User: How can an antibody grip a site made largely of β-strands, where exposed backbone needs hydrogen-bond partners and greasy side chains lie among charged ones? The target is Veg protein from Bacillota.

Target: MPDYNAIGEIKDSLEQCVGKKIKLKANGGRKKVIEKEGILENTYPSLFIIRVDESSFSQRFTFNYADVLTKTVELTLIDDKQWNLAAK

Starting antibody Fv: VH: EVQLVESGGGVVQPGRSLRLSCAASGFDFKLFNMHWVRQAPGKGLEWVAVIFFGDEIKYYADSVKGRFTISRDNSKSTLYLQMNNLRAEDTAVYYCARDLNAYPGGATQITYRFEYWGQGTLVTVSS VL: QSVLTQPPSVSAAPGQKVTISCSGSSSNFGGSGFSWYQQLPGTAPKLLIYDDSERPSGIPDRFSGSKSGTSATLGITGLQTGDEADYYCGTLDSSGFQMVFGGGTKLTVL

Here is the predicted structure of the unmutated complex.
């Protein structure tokens, strides 16, 4: 059972990183793997948004915090090594 | 069966306000992103706003931003659109629309796919 | 006012085939799938195609969709008089969160 503390810690960690560049690796549904660089645009109580800017358009992806716990999405700050919560 | 029923339309003068409602039934309302889409008489479709499941993520068309507020009451399975400072160009039939799927887990690119629509409510802004 | 361009009208006889185009540009659109909506006279729109080529349950396979670059195409085969309607394409604009529809195409079945 995921601990409410673990999800809360992931959320708190991500809130501190709003506006920063993130590398993501995620299942995009239908077995697609997404590897992209983007900006952690916003955090919300149940979801967070990563904006991926291409040359002429932007895409936005939504995730829930449990996806980070289960490694369904893996996040790395581009200026830092690895998120403490990404693998644990 | 999925049903969406809009109400609250009417004739109002420019600068006034209206609040639209959309009563939803036949699905687990709180799990779906919900939209307003409008259609001026004799014209095409124009997307107005979305509210995501969890009711905190909201996006608006540029033409209504700052004047319209989308909201939801999950306990009543009801979607709302508060329309302030109405203009003549806001005259339209306003449709409530449900997104295709319940909000999924996993990485999801934002996309909008309007699977179910209400029958609409007419708003006329006339001086 | 719509930046997705559709022909204003198309016509064909019952049993024939028709295609409806929807053209955008990479500077205004990209990265999102196209959807298509049928609006019968006096009714709300109905989803025909989503994610470029997928049909929701209950939509017959004589309706098809495809995408090439920033252009999408709706194909309708075996035309029936009940197909007479307005058809709209839609996709996200370059912001990635605003929906844009084409101006619509009136299909007449003669």
């Amino acid at each position: 059972m995921p601990d409410y503390n673990a999800i809360g810690e992931i959320k708190d960690s991500l809130e501190q990183c709003v506006g920063k560049k993130i590398k993501l690796k995620a299942n995009g549904g239908r077995k697609k793997v997404i590897e992209k660089e983007g900006i952690l645009e916003n955090t919300y109580p149940s979801l967070f948004i990563i904006r991926v800017d291409e040359s002429s358009f932007s895409q936005r992806f939504t995730f829930n915090y449990a996806d980070v716990l289960t490694k369904t999405v893996e996040l790395t700050l581009i200026d830092d090594k690895q998120w403490n919560l990404a693998a644990k | 069966e999925v049903q969406l029923v809009e109400s609250g339309g009417g004739v109002v003068q420019p600068g006034r306000s209206l609040r639209l409602s959309c009563a939803a039934s036949g699905f687990d309302f709180k799990l779906f992103n919900m939209h307003w889409v409008r259609q001026a008489p004799g014209k095409g479709l124009e997307w107005v706003a979305v509210i995501f499941f969890g009711d905190e993520i909201k996006y608006y068309a540029d033409s209504v931003k700052g004047r319209f507020t989308i909201s939801r009451d999950n306990s009543k399975s009801t979607l709302y659109l508060q329309m302030n400072n109405l203009r003549a160009e806001d005259t339209a039939v306003y449709y409530c629309a449900r997104d295709l799927n319940a909000y999924p887990g996993g990485a999801t690119q934002i996309t909008y796919r309007f699977e179910y629509w209400g029958q609409g409510t007419l708003v006329t802004v006339s001086s | 006012q719509s930046v997705l361009t559709q022909p204003p009208s198309v016509s064909a006889a019952p049993g024939q085939k028709v295609t409806i185009s929807c053209s955008g540009s990479s500077s205004n659109f990209g990265g999102s799938g196209f959807s298509w909506y049928q609006q019968l006279p006096g009714t709300a729109p109905k989803l025909l195609i989503y994610d470029d080529s997928e049909r929701p349950s209950g939509i017959p396979d004589r309706f098809s969709g495809s995408k090439s670059g920033t252009s999408a195409t709706l194909g309708i085969t075996g035309l029936q008089t009940g197909d007479e309607a307005d058809y709209y394409c839609g996709t996200l604009d370059s912001s990635g969160f605003q929906m844009v529809f084409g101006g619509g195409t009136k299909l007449t079945v003669l």

Expert: All structures and binding outcomes here are computational predictions, not measurements. Numbering runs sequentially along each chain.

Initially, heavy-chain CDR-H3 pairs its backbone with target Arg60 and Thr62. CDR-H2 covers target Tyr44, Leu47 and Ile49, while the light chain meets target Ser56 through Arg60.

User: What does heavy-chain Phe52Asn + Ile57Met do?

Expert: This mutant scores below the parent sequence, the best design so far. In CDR-H2, Asn52 loses a faint touch on target Thr62, and Met57 keeps target Tyr44 but leaves Leu47 and Ile49. A branched side chain may fit that hydrophobic patch better.

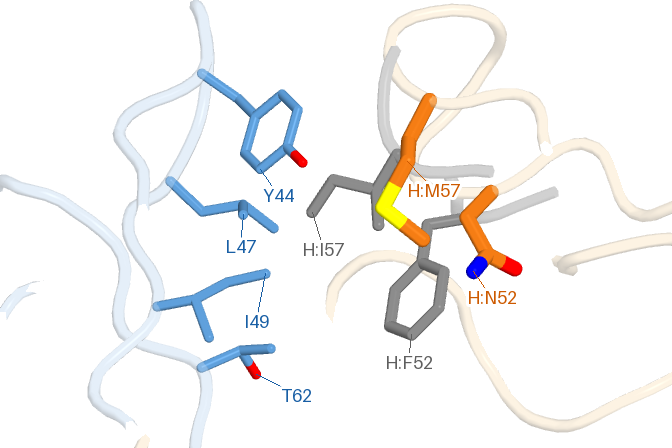
Heavy-chain Phe52Asn + Ile57Met, old side chains gray and new orange, with target Tyr44, Leu47, Ile49 and Thr62 in blue. Dashes in these pictures mark polar contacts in a single prediction; some don't hold up in repeat predictions, and the text doesn't count them.

User: And heavy-chain Phe52Ser + Ile110Leu?

Expert: Computed binding goes down. Ser52 makes no lasting contact, and Leu110 in CDR-H3 holds target Arg60 but loses Thr62. Both replacements withdraw from that threonine, so either could be responsible.

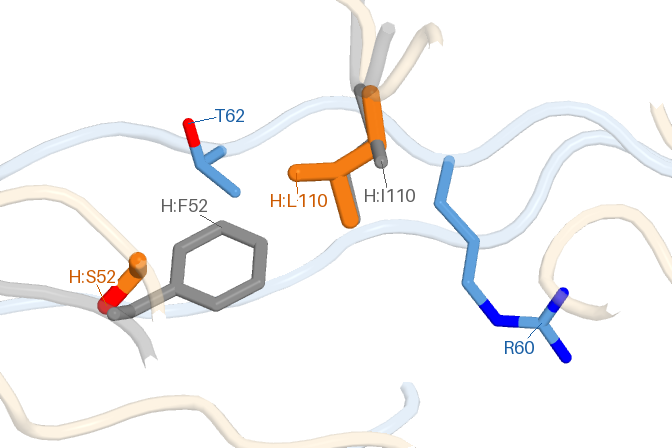
Heavy-chain Phe52Ser + Ile110Leu with target Arg60 and Thr62.

User: What about light-chain Phe29Leu + Ser94Met?

Expert: It is expected to be a much weaker binder. Originally, Phe29 in CDR-L1 grazes target Phe57, while Ser94 in CDR-L3 rests against that ring and pairs backbones with target Ser58. The mutant cannot be placed reliably, leaving the cause unclear.

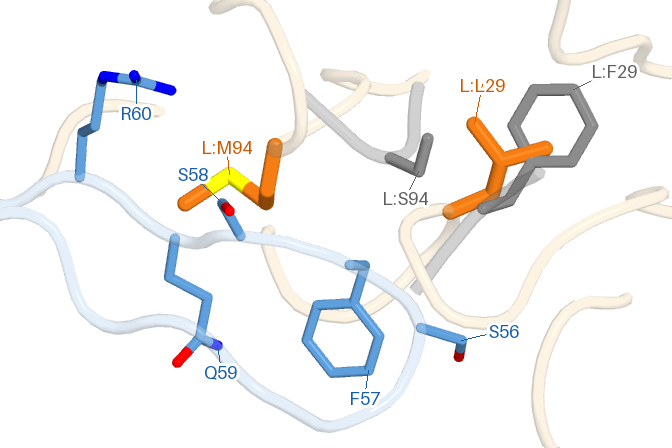
Light-chain Phe29Leu + Ser94Met overlaid on the parent's pose, with target Ser56 through Arg60.

User: Heavy-chain Ile57Thr + Gly105Ala?

Expert: This scores far below the parent sequence, with no dependable binding geometry. Threonine puts a hydroxyl where isoleucine covers the target's hydrophobic patch. Alanine may restrict CDR-H3 where glycine skims target Asn64 and Asp67.

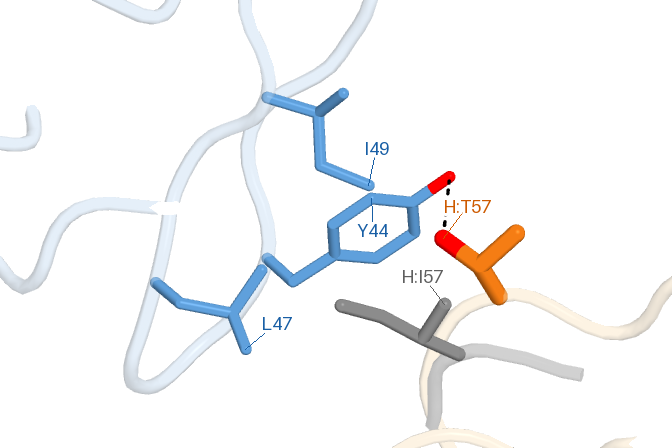
Heavy-chain Ile57Thr with target Tyr44, Leu47 and Ile49.

User: How does heavy-chain Tyr103Asp + light-chain Gly31Arg fare?

Expert: It is predicted to diminish binding sharply. In the parent sequence, heavy-chain Tyr103 leans on target Leu47, and the light-chain Gly31 backbone hydrogen-bonds to target Gln59. Charge at the first or bulk at the second may interfere, but the mutant's placement is too uncertain to tell.

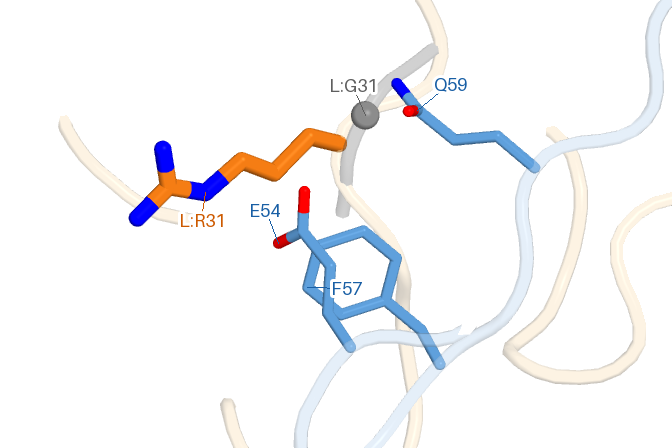
Light-chain Gly31Arg with target Glu54, Phe57 and Gln59.

User: And light-chain Gly30Arg + Tyr50Trp?

Expert: Computed binding goes down. Arg30 lies against target Phe57, which glycine only brushes, but light-chain Ser26 loses its hydrogen bond to target Ser56. Framework position 50 has no steady contact either way, so any effect there is probably indirect.

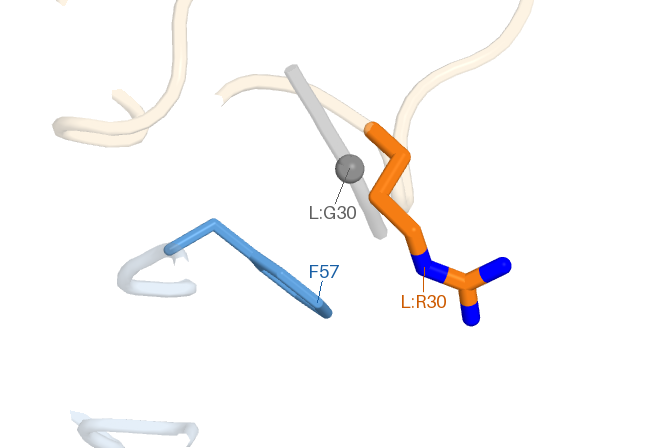
Light-chain Gly30Arg with target Phe57.

User: What happens with heavy-chain Thr108Gln + light-chain Phe97Pro?

Expert: It scores above the parent sequence and takes its place. Heavy-chain Gln108 keeps the backbone bonds to target Thr62, and light-chain Pro97 still meets target Arg60. Light-chain Ser27 and Ser94 gain hydrogen bonds to the backbone of target Ser56 and Ser58, respectively, although some other contacts lapse. Proline may help by stiffening CDR-L3, but neither replacement is tested alone.

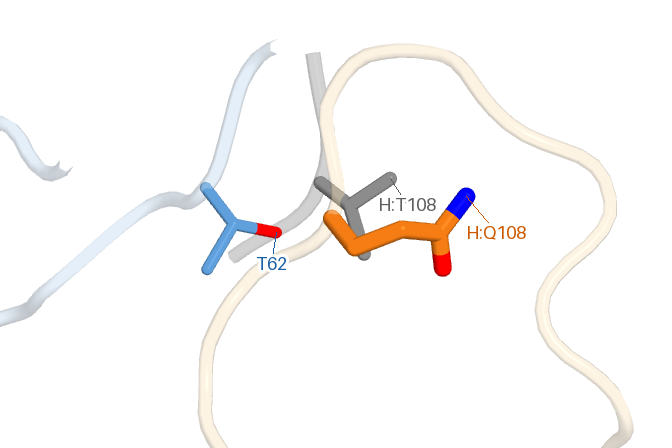
Heavy-chain Thr108Gln with target Thr62.

User: Heavy-chain Tyr59Asn + light-chain Gly31Phe?

Expert: A much weaker binder is expected. Heavy-chain Asn59 loses tyrosine's glancing contacts with target Glu41, Ile49 and Arg60. Light-chain Phe31 reaches target Phe57 but gives up the bond to Gln59, and the newly gained serine bonds vanish. Aromatic packing apparently cannot cover those losses.

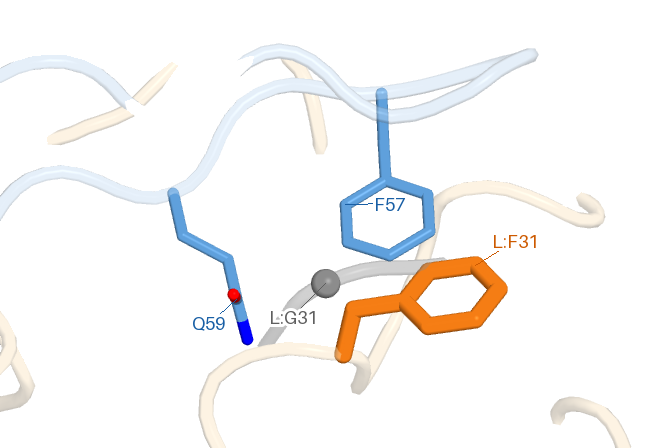
Light-chain Gly31Phe with target Phe57 and Gln59.

User: What about heavy-chain Ile57Val + Ala107Met?

Expert: The pair is predicted to boost binding, and both carry forward. Val57 retains isoleucine's contacts, while Met107 in CDR-H3 spans target Phe61 and Phe63, where alanine reaches only Phe63. Heavy-chain Phe52 also settles against target Thr62, and heavy-chain Ile110 against target Ile49. Burying more nonpolar surface plausibly explains the gain.

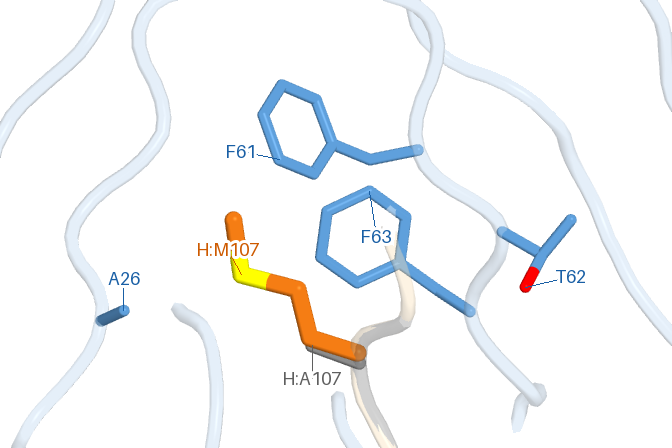
Heavy-chain Ala107Met with target Ala26, Phe61, Thr62 and Phe63.

User: And heavy-chain Glu56Asp + Gly105Pro?

Expert: Computed binding goes down steeply, and no trustworthy pose emerges. In the parent sequence, Glu56 of CDR-H2 touches target Tyr44 and Pro45 and hydrogen-bonds to Ser46, while Gly105 grazes target Asn64. Aspartate may fall short, or proline may distort CDR-H3.

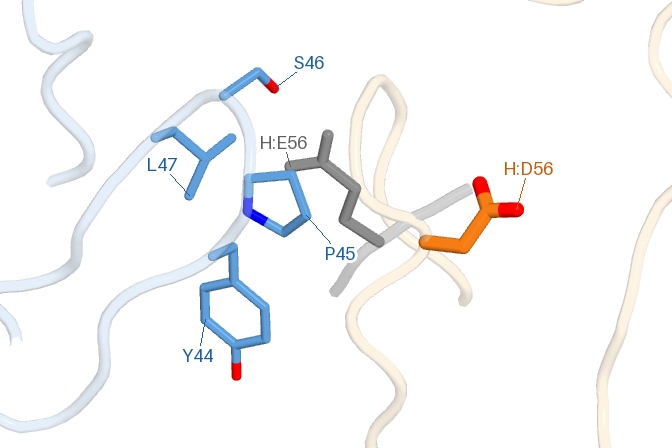
Heavy-chain Glu56Asp overlaid on the parent's pose, with target Tyr44 through Leu47.

User: Heavy-chain Tyr59Lys + Ile110Leu?

Expert: This mutant scores far below the parent sequence. Lys59 finds no steady partner, even though tyrosine there borders the acidic target Glu41. Leu110 keeps target Arg60 and Thr62, but both it and heavy-chain Val57 lose target Ile49, suggesting looser hydrophobic packing.

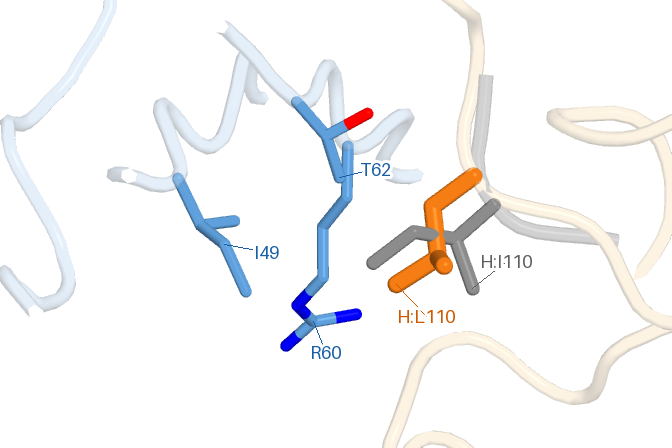
Heavy-chain Ile110Leu with target Ile49, Arg60 and Thr62.

User: How about heavy-chain Glu56Asp + Gln109Leu?

Expert: It is expected to be a stronger binder and becomes the parent sequence. Asp56 keeps target Tyr44 and Pro45 but drops the Ser46 bonds. Leu109 meets target Gln59 and Phe61 as glutamine does, perhaps suiting the ring better, and heavy-chain Met107 now reaches target Leu24 and Lys36. Since Asp56 is tolerated here, Gly105Pro looks the likelier culprit earlier.

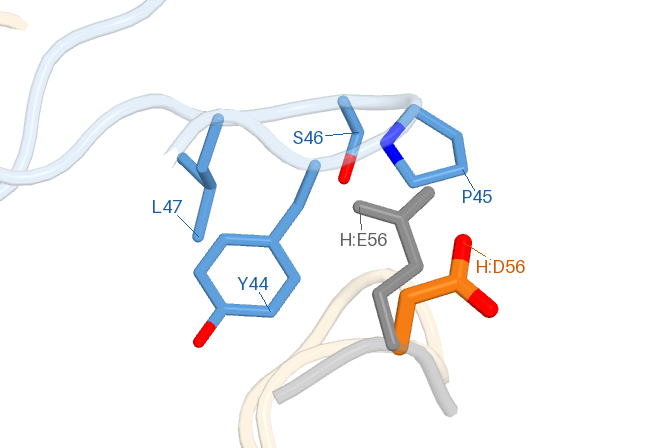
Heavy-chain Glu56Asp with target Tyr44 through Leu47.

User: Heavy-chain Asn33Tyr + light-chain Gly30Leu?

Expert: Computed binding is essentially unchanged, so the parent sequence stays. Tyr33 in CDR-H1 newly brushes target Thr62, and light-chain Leu30 sits against target Phe57, without evident net benefit.

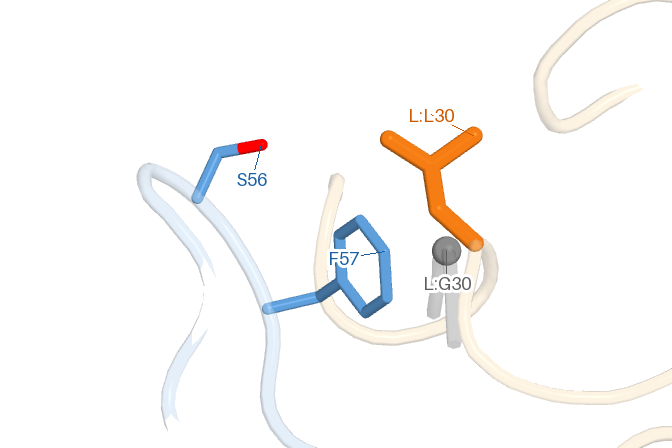
Light-chain Gly30Leu with target Ser56 and Phe57.

User: What does heavy-chain Gly105Leu + Ile110Leu do?

Expert: It is predicted to diminish binding. Leu105 only skims target Asn64 and Asp67, while Leu110 holds target Arg60 but loses Ile49 and Thr62. Leucine at 110 sheds contacts in every mutant carrying it, suggesting that isoleucine's branching near the backbone matters.

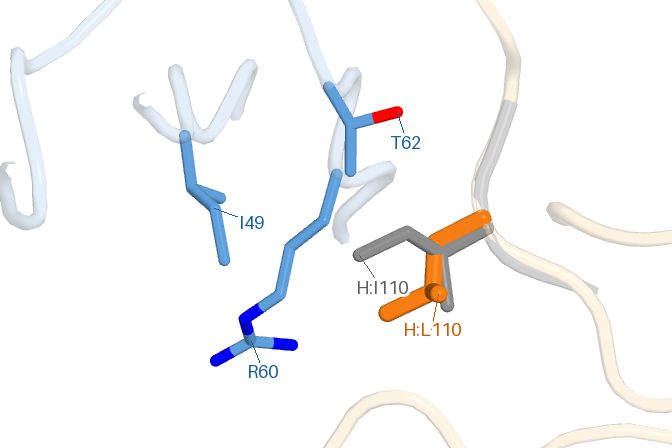
Heavy-chain Ile110Leu with target Ile49, Arg60 and Thr62.

User: And heavy-chain Val57Trp + light-chain Ser94Glu?

Expert: It scores below the parent sequence. Heavy-chain Trp57 hydrogen-bonds to target Tyr44 and trades Leu47 for Ile49. Light-chain Glu94 forms a salt bridge with target Arg60, but light-chain bonds to the backbone of target Ser56 and Ser58 disappear. The new polar contacts may not repay those losses.

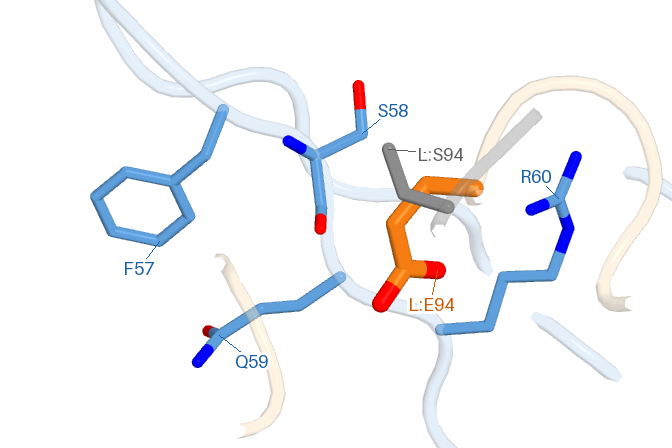
Light-chain Ser94Glu with target Phe57 through Arg60.

User: Heavy-chain Phe52Thr + light-chain Gly30Glu?

Expert: This is expected to be a far weaker binder, and its position on the target is unresolved. It removes the heavy-chain ring resting on target Thr62 and adds charge near target Phe57. Either could hurt.

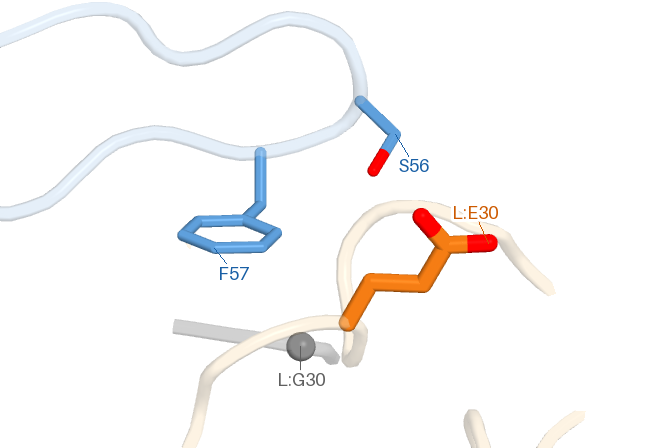
Light-chain Gly30Glu overlaid on the parent's pose, with target Ser56 and Phe57.

User: What about light-chain Ser27Ala + Gly30Ser?

Expert: It scores about level with the parent sequence and is not kept. Ala27 still touches target Ser56 without the hydrogen bond, and Ser30 gains contact with target Phe57. These effects may be small or may cancel.

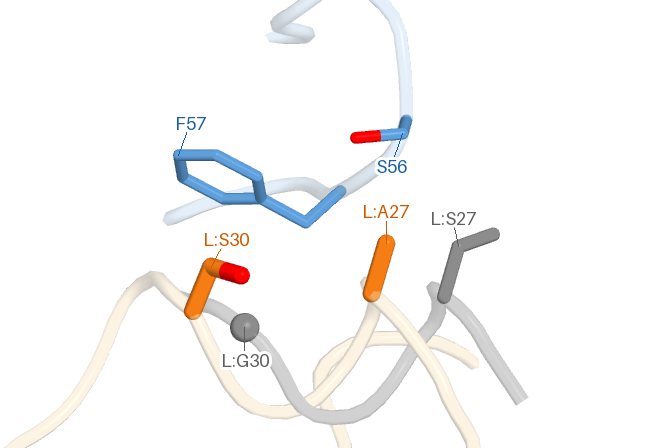
Light-chain Ser27Ala + Gly30Ser with target Ser56 and Phe57.

User: Which design is best overall?

Expert: It combines heavy-chain Glu56Asp + Ile57Val + Ala107Met + Thr108Gln + Gln109Leu with light-chain Phe97Pro. It scores far above the start, with a confidently predicted interface.

Final design: VH: EVQLVESGGGVVQPGRSLRLSCAASGFDFKLFNMHWVRQAPGKGLEWVAVIFFGDDVKYYADSVKGRFTISRDNSKSTLYLQMNNLRAEDTAVYYCARDLNAYPGGMQLITYRFEYWGQGTLVTVSS VL: QSVLTQPPSVSAAPGQKVTISCSGSSSNFGGSGFSWYQQLPGTAPKLLIYDDSERPSGIPDRFSGSKSGTSATLGITGLQTGDEADYYCGTLDSSGPQMVFGGGTKLTVL

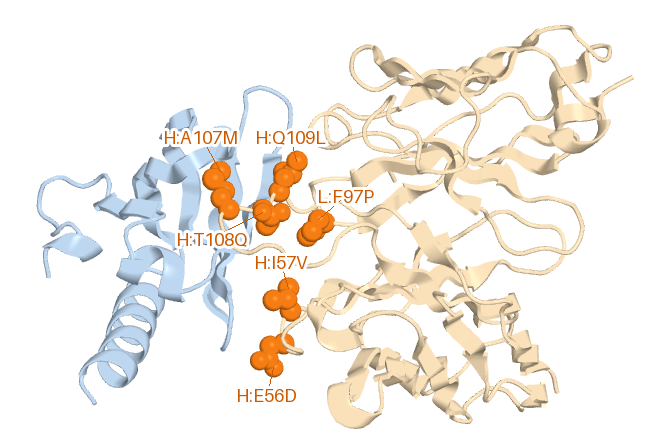
The final complex, target pale blue and binder pale orange, with side chains that differ from the start as orange spheres.

User: What does this target want from a binder?

Expert: The predictions favor a CDR-H3 whose backbone at heavy-chain 108 and 110 pairs with target Thr62 and Arg60. Around that pairing they favor nonpolar heavy-chain side chains: Met107 and Leu109 over target Phe61, Ile110 against target Ile49, Phe52 on target Thr62, and valine or isoleucine at 57 beside target Tyr44 and Leu47. On the light chain, they favor small Gly31 and Ser94 hydrogen-bonding along target Ser58 through Arg60, with Pro97 against that arginine.

They disfavor leucine at heavy-chain 110, small polar residues at heavy-chain 52, replacing heavy-chain Tyr59 or Gly105, and bulk at light-chain 31 or 94. Because the replacements all come in pairs, each single-position preference remains an inference.